Engineer: A lone tryptophan sits on a helix at the binding site of our target, a DUF3572 domain-containing protein from Erythrobacteraceae.

The target is: MGDKYSYEKAFTIPQPPDSRFEDNSLSAQTLALAAIGWLVGDAERAERYMAMTGLDPDALRNGLADDAVLASILEFLTNYEPDLIKAAEALATTPEEIVAAHQELAQ

The starting nanobody is: EVQLVESGGGLVQPGRSLTLSCAASGFAVSLTIMGWYRQAPGKQRELVAAILGDATSYADSVKGRFTISRDNAKNSIYLQMNSLRPEDTALYYCAALIRRETVRVYWGQGTQVTVSS

Predicted structure:
């Protein structure tokens, strides 16, 4: 019978990312699309994004393969470092890769 | 657990049509951002079409020629490709963006489409 192990250790060494095939060669488009998938899960963040861009929810959903829409999510993230950091964590990438992806799509 | 299986590729002449299928398991396609990507030799993998619920979106290069669709009962998505051109030649991948602890992109193995006279 498992006694109570009343808590996990307060700190564990994160496992290094395995060589995941699901993360192979993420393009700027794919990173932006994943960022949209992450962003819509938080109503406050989604509302700020739509206010910044002027998009409504239908325009966002109908623009998922539109490079301008994809670039706008990356622009939104690069304009507010706390969201950028959280997005990078959620997407298993770095803030620098998100910034680079934005530069790629904005050209 | 998550599995995507593409089918329907082949060799076709320019101007002809093909339908690609992607059967999904381990998640519901109706609640998931899904897309079709393609990768030509020596090129970066590019997004061709995306679907979320009833909303669809297309890359400019295929708009008006390609149609993405979903069949919830078969838990599948499709890509109808009309008026095919040699530049559509590529390995086509089905992709699903699935939110767990992180957002992850799952890929199928791909299906080859070759458009040649």

How do they meet?

Analyst: Every structure and effect on binding here is a computed prediction, plausible but unmeasured. The binder's CDR3 loop lies along the target helix carrying Thr30, Leu33, Ala34 and that tryptophan, Trp38. Its CDR2 loop meets target Arg61 through Ala65, where another helix ends in a loop.

Engineer: Is binding diminished when the binder's CDR2 carries alanine 55 to glycine?

Analyst: No, it is predicted to be greatly enhanced, and this mutant becomes the current lead. Alanine rests against target Arg61, while glycine only grazes Arg61 and Asn62. Binder Thr56 gains a backbone hydrogen bond to target Asn62, though binder Leu47 stops packing against target Gln29. Losing the methyl group may let the loop settle better.

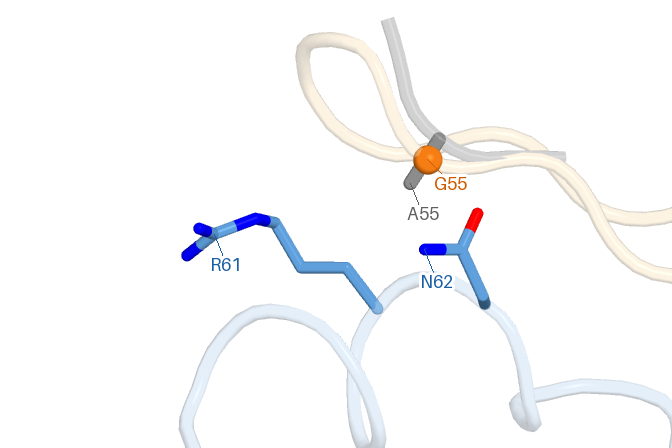
Alanine 55 to glycine, with the old side chain gray, the new residue orange, and target Arg61 and Asn62 blue. Only one of the repeated predictions is pictured each time, with dashes for its possible hydrogen bonds; only those that persist from model to model count as bonds in the text.

Engineer: What's the likely effect of aspartate 54 to phenylalanine, next door?

Analyst: A large loss in binding is predicted. Aspartate only brushes target Asn62, and the mutant has no reliable placement, so contacts don't explain it.

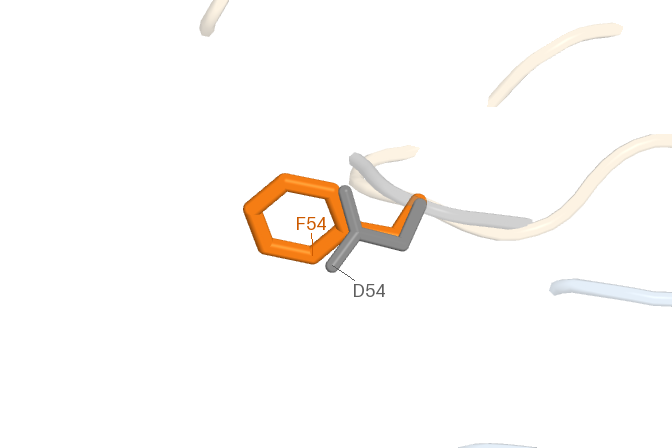
Aspartate 54 to phenylalanine, overlaid on the earlier pose, with no target residue close enough to draw.

Engineer: Can serine 57 to tryptophan, also in CDR2, be regarded as beneficial?

Analyst: No, it is predicted to be highly detrimental. Serine nestles against target Gly63 and hydrogen bonds to the backbone of Asn62, Leu64 and Ala65. Tryptophan yields no trustworthy pose, probably because its rings cannot fit there.

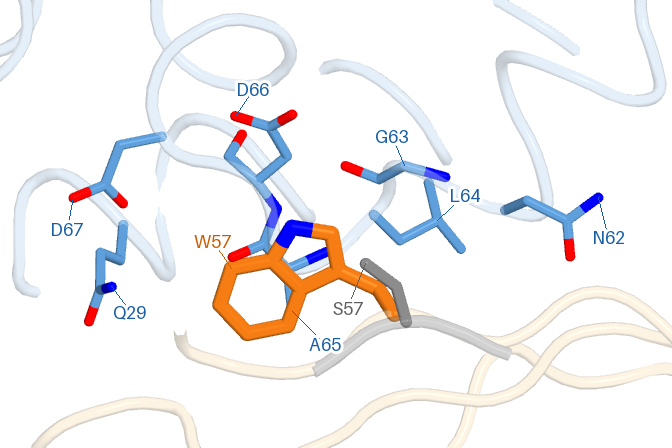
Serine 57 to tryptophan, overlaid on the earlier pose beside target Gln29 and Asn62 through Asp67.

Engineer: Does glycine 55 to threonine diminish binding?

Analyst: Yes, predicted binding falls sharply. Glycine's light touch on target Arg61 and Asn62 gives way to an uncertain pose. A branched side chain may restrict the loop's shape.

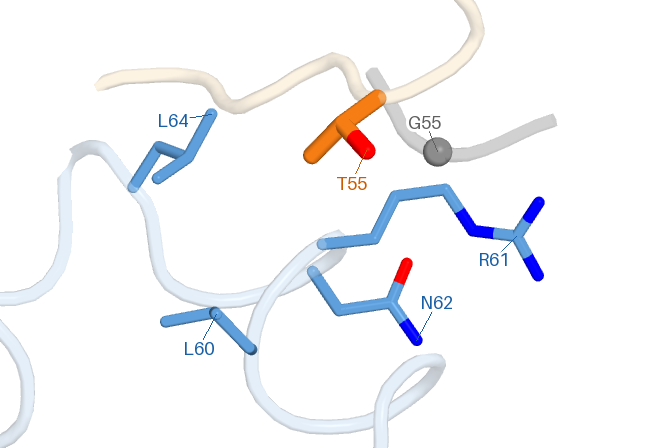
Glycine 55 to threonine, near target Leu60, Arg61, Asn62 and Leu64.

Engineer: What should we expect from serine 57 to aspartate?

Analyst: Binding is expected to be much weaker. Aspartate still hydrogen bonds to the target backbone, trading Asn62 for Asp66, but the binder shifts. Its Ile33 leaves target Leu33, and its Leu47 loses a backbone hydrogen bond to target Gln29. Burying a charge here may also be costly.

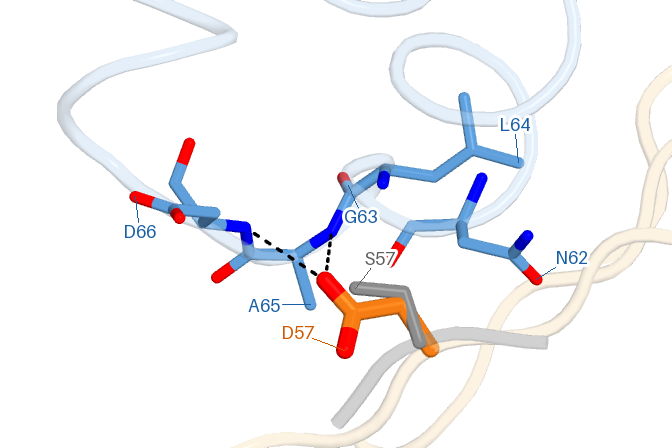
Serine 57 to aspartate, beside target Asn62 through Asp66.

Engineer: Is valine 105 to proline, in CDR3, beneficial for engaging the target?

Analyst: Yes, it is predicted to be beneficial, and it joins Gly55 in the current lead. Both residues lie against target Leu26 and Thr30, though the pose moves. The contacts don't explain the gain; proline may usefully stiffen the loop.

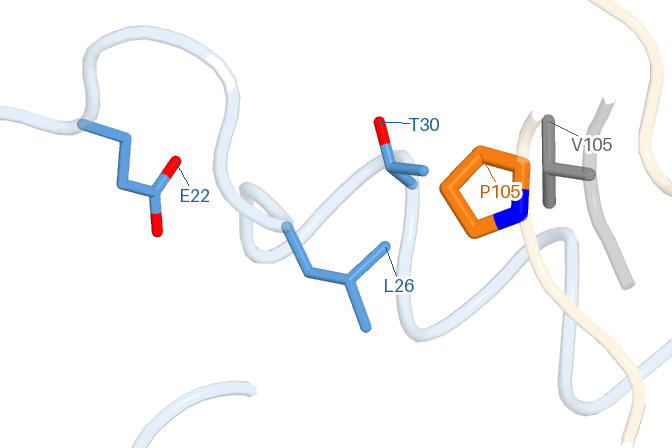
Valine 105 to proline, near target Glu22, Leu26 and Thr30.

Engineer: Is binding diminished in the glycine 55 to methionine mutant?

Analyst: Yes, greatly, according to the prediction. Where glycine skims target Arg61 and Asn62, methionine leaves the complex without a dependable arrangement. Even a flexible side chain seems unwelcome.

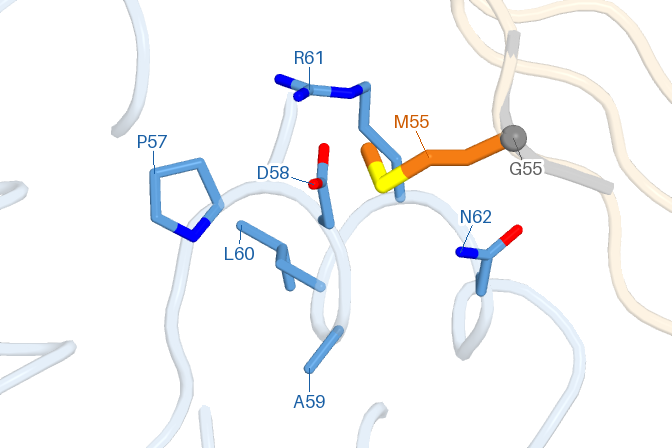
Glycine 55 to methionine, overlaid on the earlier pose beside target Pro57 through Asn62.

Engineer: What's the likely effect of glycine 55 to tryptophan?

Analyst: The prediction is a large loss in binding. Unlike glycine, tryptophan presses against target Val40, Leu60, Arg61 and Leu64. But the pose shifts, binder Leu52 loses its packing against target Arg61 and Leu64, and binder Thr56 loses its bond to target Asn62. The new contacts apparently displace better ones.

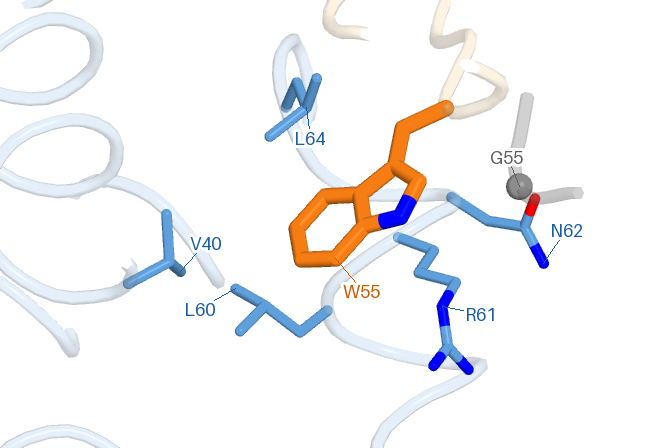
Glycine 55 to tryptophan, near target Val40, Leu60, Arg61 and Leu64.

Engineer: Can glycine 55 to tyrosine be considered beneficial?

Analyst: No, it is expected to be very detrimental. No convincing pose replaces glycine's glancing contact, again suggesting that this turn needs glycine's small size or backbone freedom.

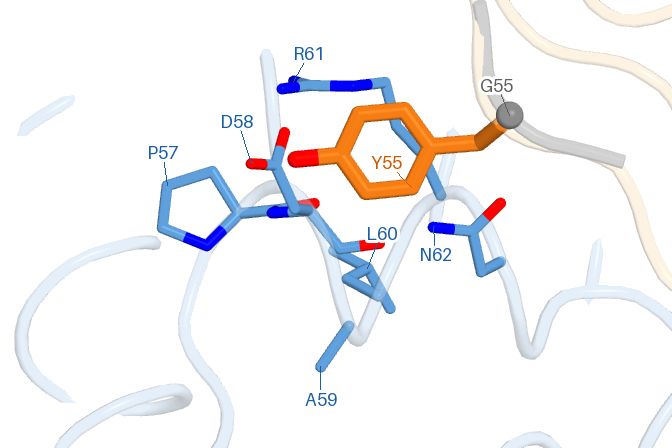
Glycine 55 to tyrosine, overlaid on the earlier pose beside target Pro57 through Asn62.

Engineer: Does serine 57 to leucine weaken binding?

Analyst: Yes, modelled binding is far weaker, and the binder's placement becomes uncertain. Leucine adds bulk and lacks serine's hydroxyl, so it presumably cannot keep the hydrogen bonds to the target loop.

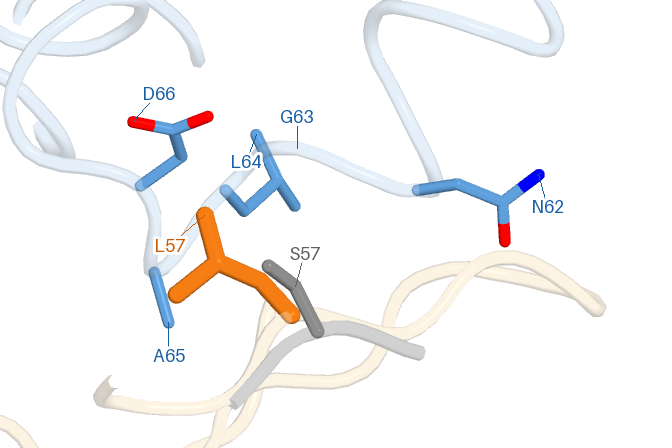
Serine 57 to leucine, overlaid on the earlier pose beside target Asn62 through Asp66.

Engineer: What is aspartate 54 to asparagine likely to do?

Analyst: It is predicted to reduce binding. The pose moves, but both residues merely graze target Asn62, so contacts give no clear reason. Their similar shapes suggest that the negative charge matters.

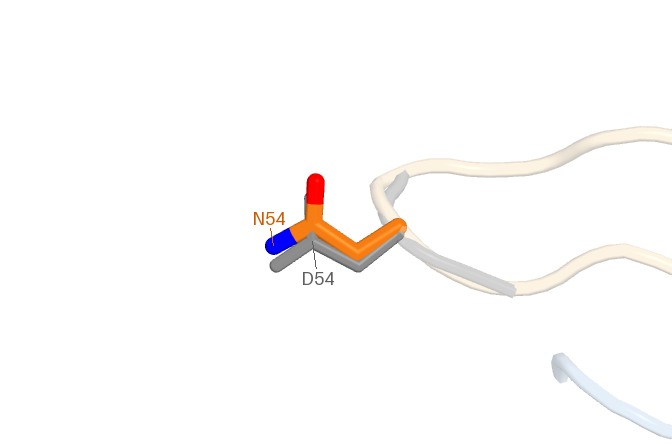
Aspartate 54 to asparagine, with the old binder overlaid on the new pose and no target residue close enough to draw.

Engineer: Is leucine 52 to glutamate, in CDR2, beneficial?

Analyst: No, it is predicted to be strongly detrimental. Leucine sits against target Arg61 and Leu64, while glutamate hardly reaches either in a shifted pose. That patch probably wants a nonpolar partner, despite the arginine's charged tip.

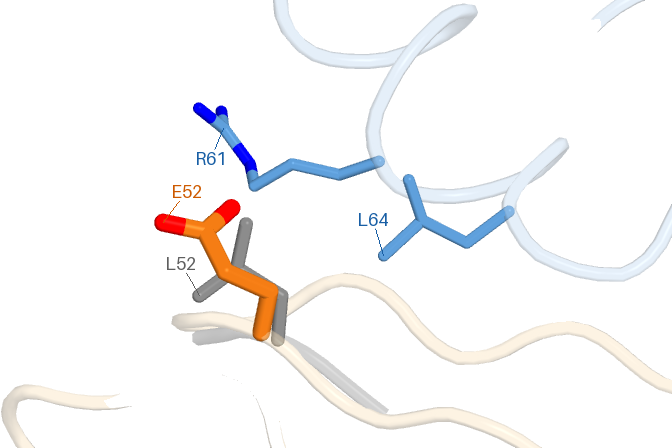
Leucine 52 to glutamate, beside target Arg61 and Leu64.

Engineer: Is binding diminished by leucine 97 to isoleucine, in CDR3?

Analyst: No, it is predicted to be enhanced, and the current lead takes on this mutation too. Both side chains cover target Leu33 and Ala34. As the pose adjusts, binder Ile33 meets target Ile36 and binder Trp107 meets target Thr30, while binder Ser57 loses its hydrogen bond to target Leu64. The different branching may seat the binder better along the helix.

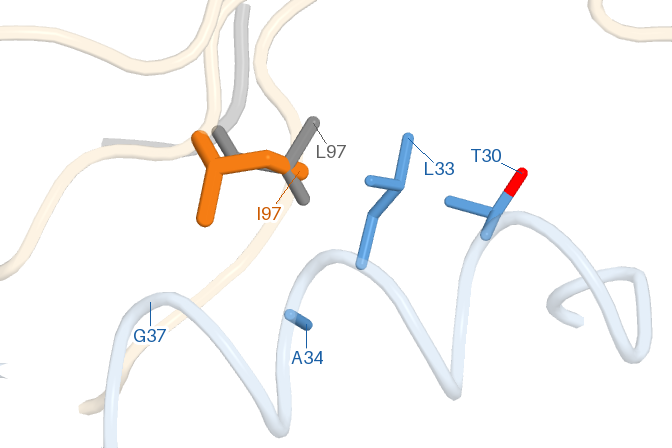
Leucine 97 to isoleucine, near target Thr30, Leu33, Ala34 and Gly37.

Engineer: What's the likely effect of threonine 102 to serine, in the same loop?

Analyst: Likely no real change in predicted binding, so threonine stays. It leans on target Ala90, whereas serine, in a shifted pose, only brushes Ala90, Leu91 and Ala92. The methyl group seems to contribute little.

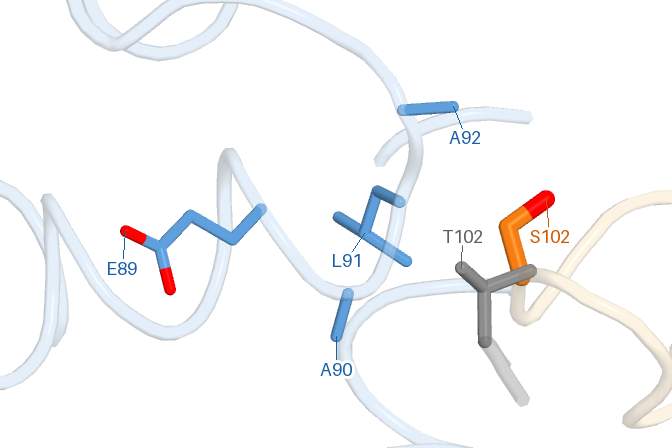
Threonine 102 to serine, beside target Glu89 through Ala92.

Engineer: Can aspartate 54 to isoleucine be regarded as beneficial?

Analyst: No, it is computed to be detrimental. Either residue scarcely touches target Asn62, and the altered pose even restores binder Ser57's bond to target Leu64. Contacts don't account for the loss, but this mutation also removes the charge.

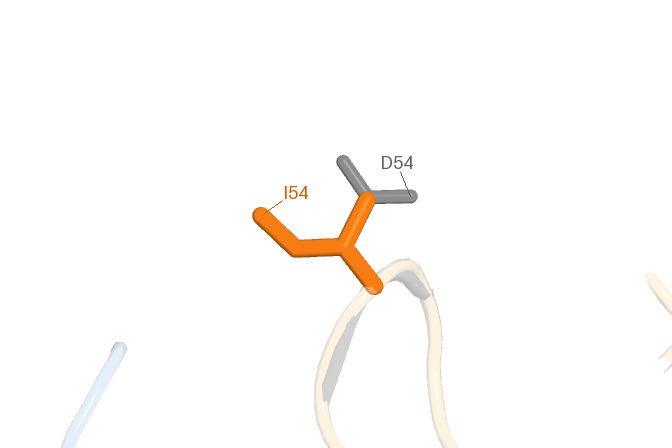
Aspartate 54 to isoleucine, with the old binder overlaid on the new pose and no target residue close enough to draw.

Engineer: Does arginine 99 to histidine, in CDR3, diminish binding?

Analyst: No, predicted binding is about the same, and arginine stays. Its hydrogen bond to the backbone of target Trp38 disappears, histidine finds no lasting partner, and binder Trp107 leaves target Thr30. Those contacts appear dispensable.

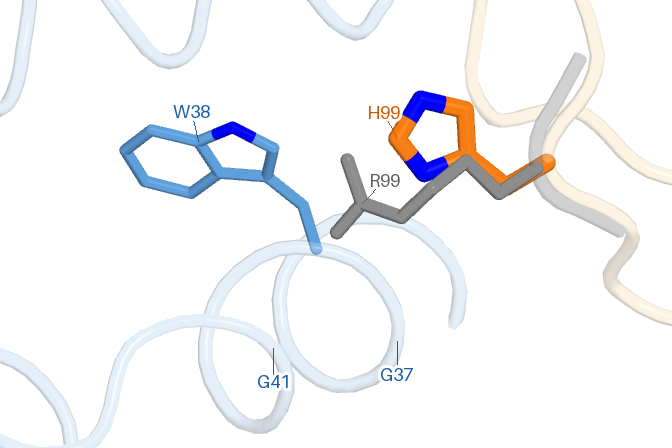
Arginine 99 to histidine, near target Gly37, Trp38 and Gly41.

Engineer: What should we expect from valine 103 to tyrosine, also in CDR3?

Analyst: No real change in binding is expected, so valine remains. Valine contacts target Ala34, Trp38 and Leu91, tyrosine contacts Gly37 and Trp38, and both make a backbone hydrogen bond with Ala90. The shifted binder gains contacts, including a salt bridge from its Arg45 to target Glu22, but its Ile97 leaves target Leu33 and its Thr102 leaves target Ala90. These trades may cancel.

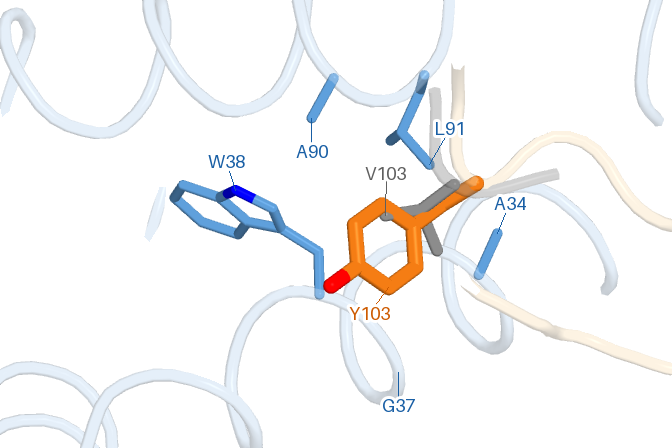
Valine 103 to tyrosine, near target Ala34, Gly37, Trp38, Ala90 and Leu91.

Engineer: Is serine 57 to tyrosine beneficial for engagement?

Analyst: No, it is predicted to be severely detrimental. Serine bonds to the backbone of target Asn62 and Ala65, while tyrosine gives no credible pose. Its ring probably needs too much room and holds the hydroxyl too far out.

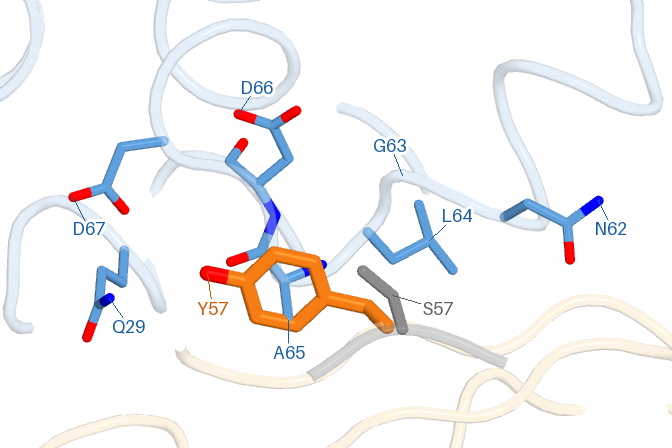
Serine 57 to tyrosine, overlaid on the earlier pose beside target Gln29 and Asn62 through Asp67.

Engineer: Which design comes out best overall?

Analyst: The one combining alanine 55 to glycine, valine 105 to proline and leucine 97 to isoleucine. It has a confidently modelled interface and is predicted to bind far better than the start.

Its sequence is: EVQLVESGGGLVQPGRSLTLSCAASGFAVSLTIMGWYRQAPGKQRELVAAILGDGTSYADSVKGRFTISRDNAKNSIYLQMNSLRPEDTALYYCAAIIRRETVRPYWGQGTQVTVSS

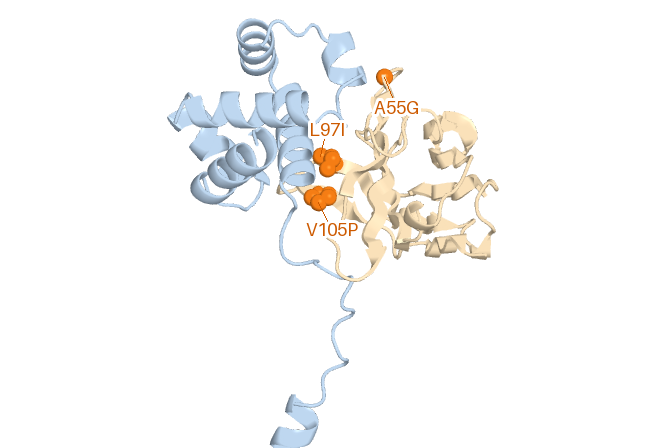
The whole final complex, with the target pale blue, the binder pale orange and the side chains that differ from the start as orange spheres.

Engineer: So what does this target want from a binder?

Analyst: The predictions favor a close-fitting CDR2: nonpolar Leu52 against target Arg61 and Leu64, glycine at 55, and small Ser57 hydrogen bonding to the target loop's backbone. Binder Asp54 is preferred despite making little contact. The framework's Tyr37 and Leu47 hydrogen bond to target Thr30 and Gln29, though no mutant tests them.

In CDR3, the predictions favor compact nonpolar residues, with Ile97 on target Leu33 and Ala34, and Pro105 on target Leu26 and Thr30. Binder positions 99, 102 and 103, around target Trp38 and Ala90, each tolerate the one alternative considered. The changes to avoid appear to lie in CDR2: a negative charge at 52, loss of the aspartate at 54, a side chain at 55, or anything larger than serine at 57.